Mutational analysis of a minibinder against a PadR-family protein

The target is a bacterial transcription regulator PadR N-terminal domain-containing protein.

Target sequence: MEPCILLLLSKGPSHGYGLLDDLEKQCGETPDVGNLYRTLRRMEKDGWVSSNWGTGENGPKKRVYELTDDGKEFLHSWAGGLEKNKELIDRFLEGFKKQFGREGDK

Starting binder sequence: SSFLEKGLKELKDKLLSVDPDNIAEDDYEYIVGDFDGILEYLVAEDDKELLKIILNKKKLVTKRYYLARGEEKEFEKYLESEDYQFHKNFANSN

A model of the two together, with the target as the first chain:
Amino acid sequence: MEPCILLLLSKGPSHGYGLLDDLEKQCGETPDVGNLYRTLRRMEKDGWVSSNWGTGENGPKKRVYELTDDGKEFLHSWAGGLEKNKELIDRFLEGFKKQFGREGDK
Amino acid sequence: SSFLEKGLKELKDKLLSVDPDNIAEDDYEYIVGDFDGILEYLVAEDDKELLKIILNKKKLVTKRYYLARGEEKEFEKYLESEDYQFHKNFANSN
Repeated sequence: MEPCILLLLSKGPSHGYGLLDDLEKQCGETPDVGNLYRTLRRMEKDGWVSSNWGTGENGPKKRVYELTDDGKEFLHSWAGGLEKNKELIDRFLEGFKKQFGREGDK
Repeated sequence: SSFLEKGLKELKDKLLSVDPDNIAEDDYEYIVGDFDGILEYLVAEDDKELLKIILNKKKLVTKRYYLARGEEKEFEKYLESEDYQFHKNFANSN
């Protein structure tokens, strides 16, 4: 959940219920409301996100979450780590395929 | 949307039934997340009456948690927090 929140917030500030919807639609995650807000509170405490009661220009104010500079750095570190893991997974699967072949492939 | 609305109703009913004097220490952070989610919803709906009720319950749960641990200073910090002050002022606006 945390990496996806960082990625979503890299696209711009959002409020909590907007993140809940985007986690489902863009990341395939379905966290409950309590879990989302516990995670956001933890990420804010760790300095990865910040929040303010933003302007609801034509409606009630909403807490707006945004990515910090530390959060941006952490997101890039996560993406780099995932790329390395993907390379390791690809090498493993290539070796497995050479040894046993994939069903119906080669 | 209707799935989210049903989940919010269940969460409201859960939080309204919470016994502040019977909360395990490990449950505190879990309950606080539920409170935070509902409070943001109630701000968005401009439901000041229910927001005040839920906020007072969160305050009491938080008080019981910190006092049981001998951490009165941490409860005072909670009362001075931006979140508590925002919700309190929002509930009392107009």

All structures and effects on binding described here are computed predictions, and none comes from a laboratory measurement.

1. V32A, in helix 2 of the binder, is predicted to boost binding over the starting design. Both valine and alanine only graze target Arg41, but in the mutant, binder Asp36 settles against target Tyr37, while binder Lys58 comes close to the similarly charged Arg41. The smaller side chain may let the helix seat more closely. This mutant becomes the current lead.

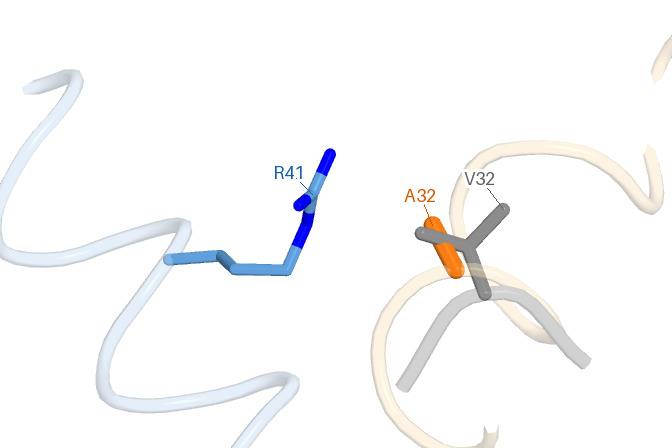
V32A beside target Arg41, with the old side chain in gray, the new one in orange and the target in blue. Throughout, dashed lines are the polar contacts of just the one model drawn; the text goes by what most predictions agree on, which may be fewer bonds.

2. With E29Y+A32Y+V43F, all in helix 2, predicted affinity decreases sharply. In the current lead, binder Glu29 forms a salt bridge with target Arg41, Ala32 lies at the edge of that arginine, and Val43 brushes target Pro60 and Lys61. The mutant has no reliable modelled placement. Loss of the charge pair and crowding by three aromatic rings are both plausible causes, and the mutations are dropped.

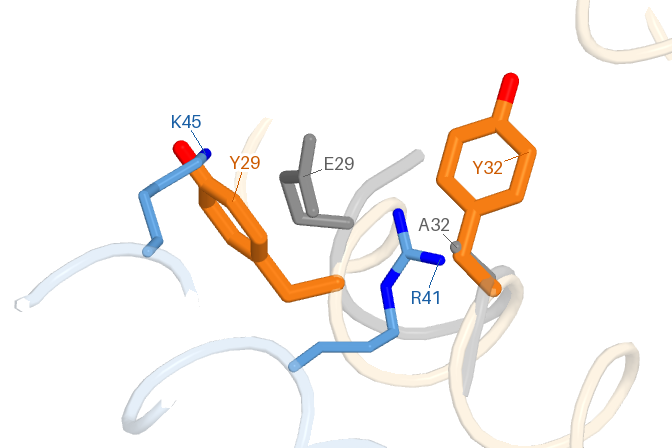
E29Y and A32Y, laid onto the earlier design's pose, with target Arg41 and Lys45.

3. L4F+V43A+F86Y is predicted to diminish binding. Before mutation, binder Leu4 in helix 1 rests on target Leu20, Val43 lightly meets target Pro60 and Lys61, and Phe86 in helix 5 lies against target Trp53 and Lys61. Reshaping these nonpolar side chains may spoil the fit, but the mutant's position is too uncertain to show how. The current lead stands.

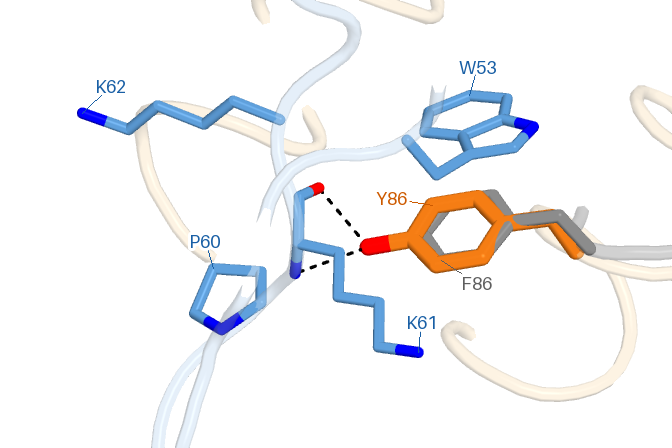
F86Y with target Trp53, Pro60, Lys61 and Lys62.

4. For L8N+D34E+F90I, predicted affinity decreases. Binder Leu8 lies against target Tyr17, whereas polar Asn8 scarcely reaches target Val33. Binder Glu34 rests on target Gly34 in place of the aspartate's salt bridge to target Arg38, and Ile90 loses the phenylalanine's contact with target Pro60. Binder Tyr30 also trades its backbone hydrogen bond to Arg38 for a hydrogen bond to target Asp32. Reduced nonpolar contact may contribute, though no mutation can be singled out, and none is kept.

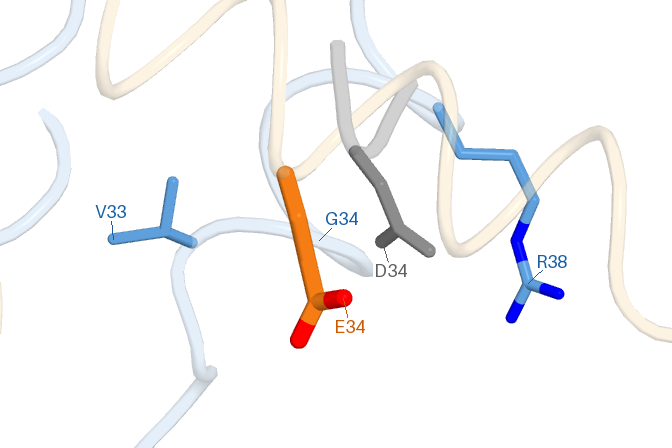
D34E with target Val33, Gly34 and Arg38.

5. D19N leaves predicted affinity about the same. This binder loop position makes no lasting contact with the target as either acid or amide, which probably explains why its charge matters little. Asp19 is retained.

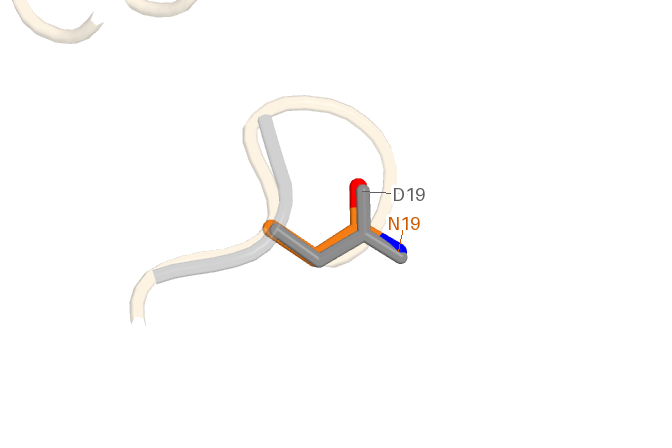
D19N, with no target residue close enough to be drawn.

6. E82D, in helix 5, has no appreciable effect on predicted binding. Binder Glu82 leans on target Trp53, while aspartate, shorter by one methylene group, hardly reaches the ring. That contact appears to contribute little, and the current lead keeps Glu82.

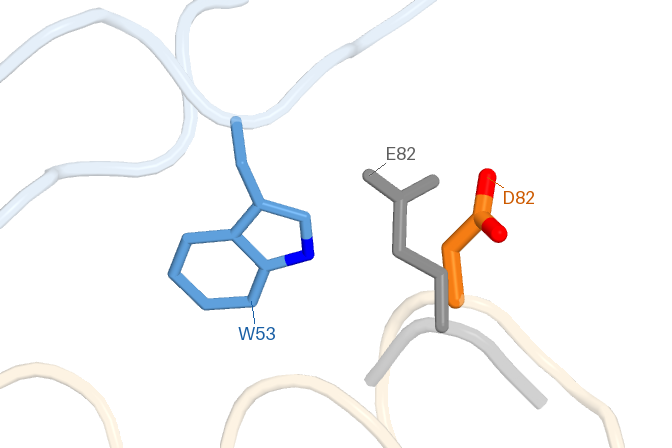
E82D with target Trp53.

7. G37S, in helix 2, is predicted to diminish binding greatly. The backbone of binder Gly37 forms a hydrogen bond with target Tyr17, and the serine mutant cannot be placed on the target with confidence. Glycine allows a helix to approach another surface very closely, so even a small side chain probably obstructs the fit here. Gly37 stays.

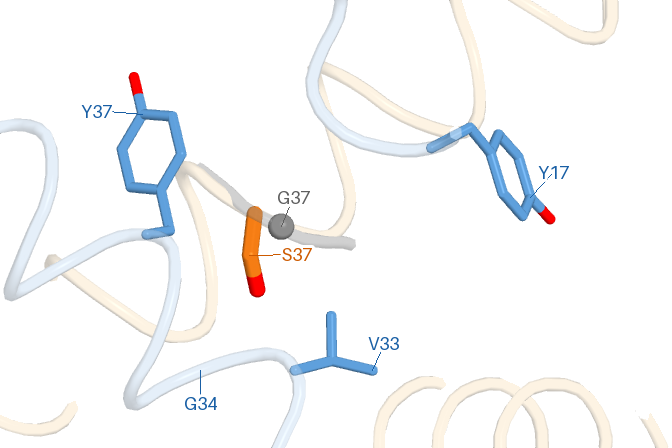
G37S with target Tyr17, Val33, Gly34 and Tyr37.

8. With D83N, in helix 5, predicted affinity increases. Binder Asp83 forms a hydrogen bond with target Trp53 and a salt bridge with target Arg63. Asparagine keeps the hydrogen bond and lies against the arginine without pairing charges. Binder Glu40 gains packing with Trp53 and Arg63 and a hydrogen bond to target Tyr65, while binder Leu4 and Glu82 lose their packing on target Leu20 and Trp53, respectively. A neutral amide costs less to bury than a carboxylate and would not repel Glu40, which may help this cluster close up. D83N joins V32A in the current lead.

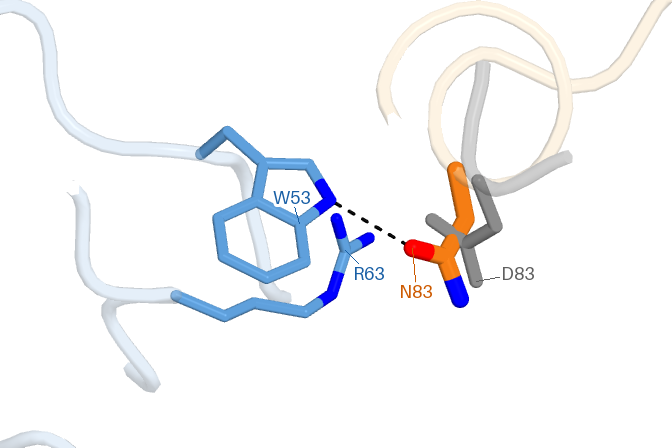
D83N with target Trp53 and Arg63.

9. S1G+D34V+H87L is predicted to boost binding. Binder position 1 has no persistent target contact before or after. Binder Val34 gives up the aspartate's salt bridge to target Arg38 and sits on target Gly34, and Leu87 takes over the histidine's contact with target Trp53. In helix 1, binder Phe3 now packs against target Tyr17, Leu20 and Val33, as binder Leu8 and Leu11 lose their contacts with that patch. The backbone hydrogen bond from binder Tyr30 to Arg38 also disappears. A compact nonpolar valine may suit the exposed backbone at the target's glycine, but the mutations' contributions cannot be separated. All three enter the current lead.

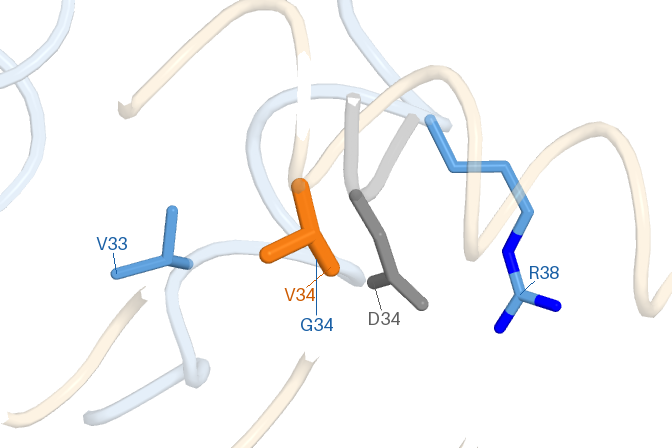
D34V with target Val33, Gly34 and Arg38.

10. After F3L, in helix 1, predicted affinity is essentially unchanged. Binder Phe3 spans target Tyr17, Leu20 and Val33, whereas leucine reaches only Tyr17. A smaller hydrophobic group seems sufficient, but it offers no advantage and is not adopted.

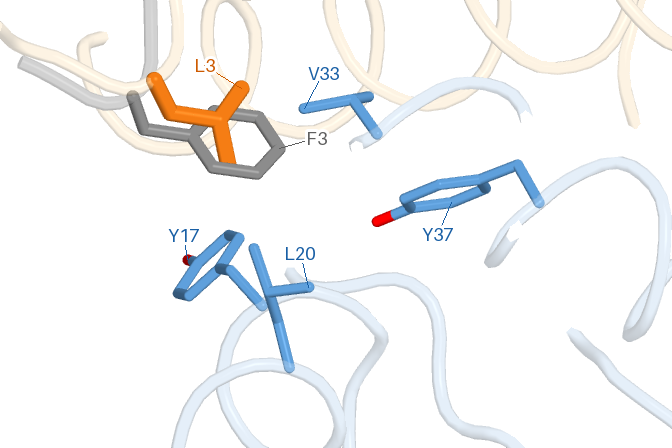
F3L with target Tyr17, Leu20, Val33 and Tyr37.

11. E40W, in helix 2, brings a large decrease in predicted affinity. Binder Glu40 forms hydrogen bonds with target Tyr37 and Tyr65 and nestles among those rings, target Trp53 and target Arg63. Tryptophan preserves much of the packing and the bond to Tyr65, but not the bond to Tyr37. Binder Asp26 also loses its backbone hydrogen bond to target Arg38, Ala32 its packing on target Arg41, and Glu82 its salt bridge to Arg63. These scattered losses suggest that the bulky indole displaces the binder. Glu40 is retained.

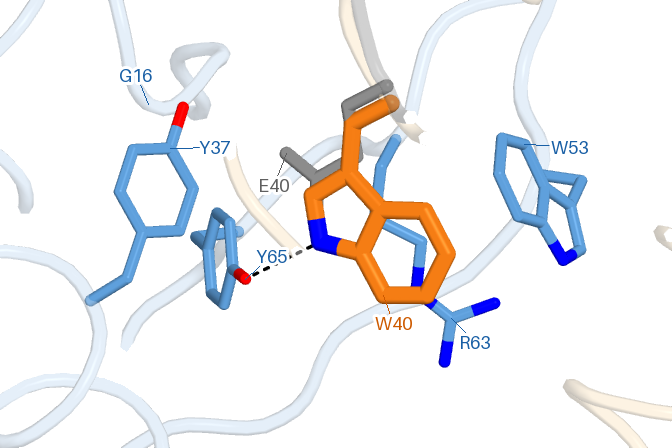
E40W with target Gly16, Tyr37, Trp53, Arg63 and Tyr65.

12. E40Y is predicted to diminish binding severely. No dependable bound arrangement emerges, so the new contacts are unknown. Together with the tryptophan mutant, this suggests that the site between target Tyr37 and Tyr65 favors a slender, flexible hydrogen-bond acceptor over an aromatic ring. The current lead is unchanged.

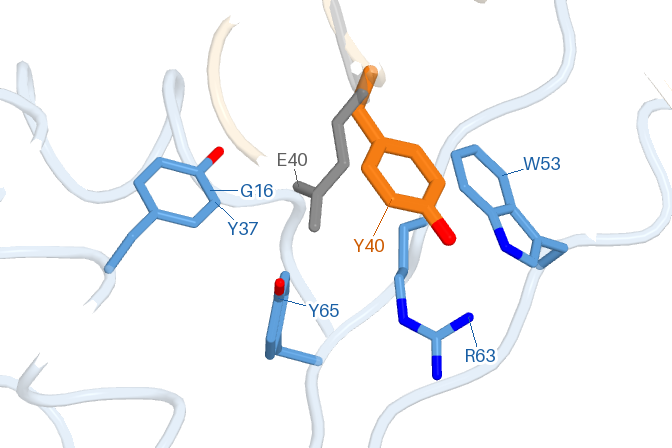
E40Y, laid onto the earlier design's pose, with target Gly16, Tyr37, Trp53, Arg63 and Tyr65.

13. Y41F, in helix 2, makes little difference to predicted binding. Binder Tyr41 rests against target Tyr17, but without its hydroxyl the ring keeps no consistent target contact. Meanwhile, binder Asp26 gains packing on target Arg38. The lost contact may be minor or offset by this gain, and Tyr41 remains.

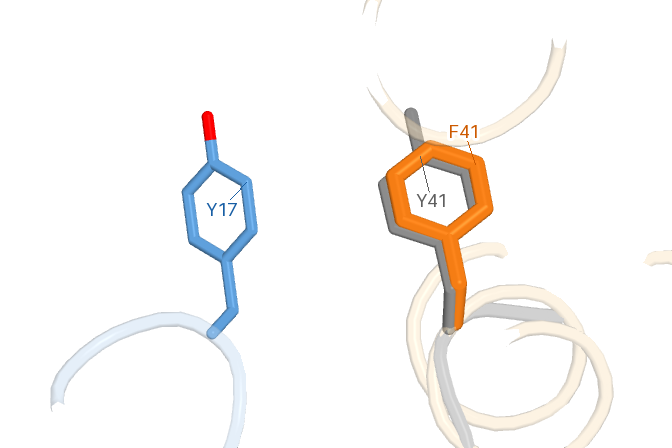
Y41F with target Tyr17.

14. With Y30E, in helix 2, predicted affinity decreases. Binder Tyr30 forms a hydrogen bond with target Asp32 and covers target Asp32, Gly34, Asn35 and Arg38. Glutamate replaces all this with a salt bridge to Arg38. Binder Asp26 loses its backbone hydrogen bond to Arg38, Glu29 its salt bridge to target Lys45, and Ala32 its packing on target Arg41. The new charge pair apparently cannot replace the ring's broad contact, and the mutant is set aside.

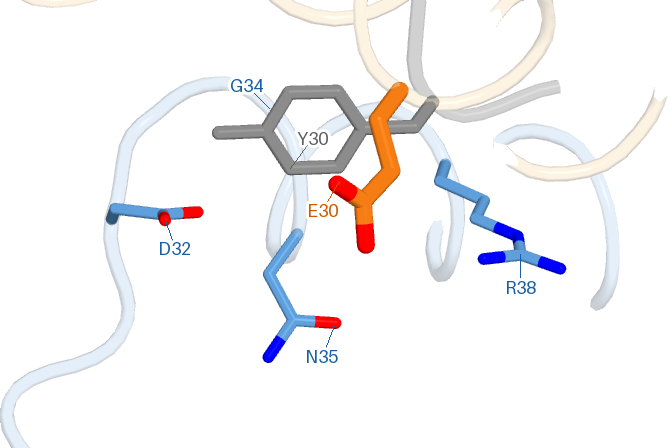
Y30E with target Asp32, Gly34, Asn35 and Arg38.

15. L87N, in helix 5, leaves predicted affinity roughly level. Binder Leu87 packs against target Trp53, which asparagine only skims. Close hydrophobic contact from this position therefore seems dispensable, although the current lead keeps its leucine.

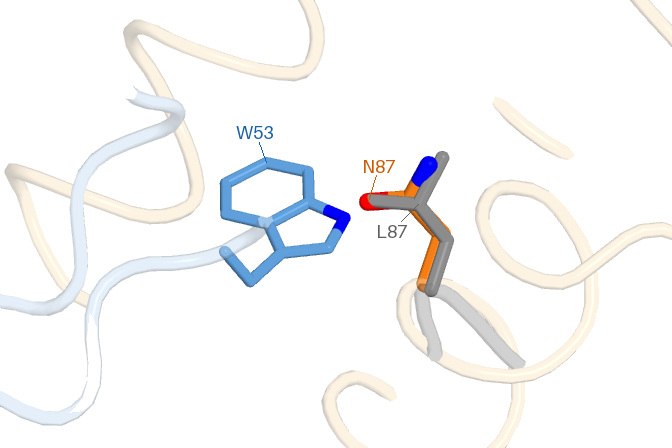
L87N with target Trp53.

16. Y30V+V34L+N83K is predicted to diminish binding drastically, and the mutant's placement is unresolved. The binder loses the ring that covers target Asp32 and Arg38, carries a larger side chain where it met target Gly34, and has a positive charge where Asn83 formed hydrogen bonds with target Trp53 and Arg63. Lost packing, crowding and repulsion could each contribute. None of the mutations is carried forward.

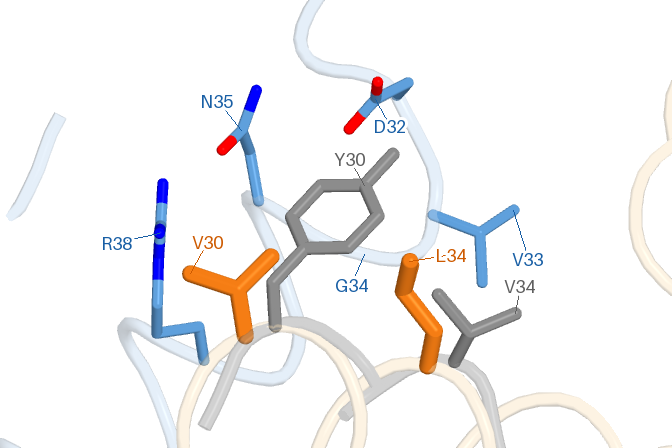
Y30V and V34L, laid onto the earlier design's pose, with target Asp32, Val33, Gly34, Asn35 and Arg38.

The best design overall carries S1G+V32A+D34V+D83N+H87L. Its interface is modelled with confidence, and its predicted binding is far better than that of the starting design.

Final binder sequence: GSFLEKGLKELKDKLLSVDPDNIAEDDYEYIAGVFDGILEYLVAEDDKELLKIILNKKKLVTKRYYLARGEEKEFEKYLESENYQFLKNFANSN

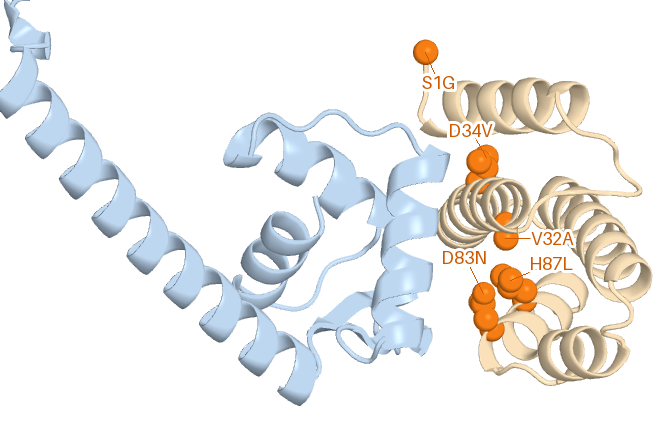
The whole final complex, with the target in pale blue, the binder in pale orange and the side chains that differ from the start as orange spheres.

The predictions favor a binder whose helix 2 carries most of the interface. They prefer glutamate at position 40 for hydrogen bonds to target Tyr37 and Tyr65, tyrosine at 30 to cover the target surface around Asp32 and Arg38, glycine at 37 and a small alanine at 32. Binder Asp26, Glu29 and Asp36 complement the basic patch of target Arg38, Arg41 and Lys45. Valine at 34 fits against target Gly34, though its benefit is seen only in combination.

On helix 5, the predictions favor neutral Asn83 beside target Trp53 and Arg63, with binder Phe86 lying on target Trp53 and Lys61. On helix 1, either phenylalanine or leucine at position 3 serves against target Tyr17. Binder positions 19, 41, 82 and 87 tolerate the substitutions tried. The changes to avoid, on these predictions, are an aromatic ring at 40, even a small side chain at 37, the exchange of Tyr30 for a charge pair, and several bulky rings added to helix 2 at once.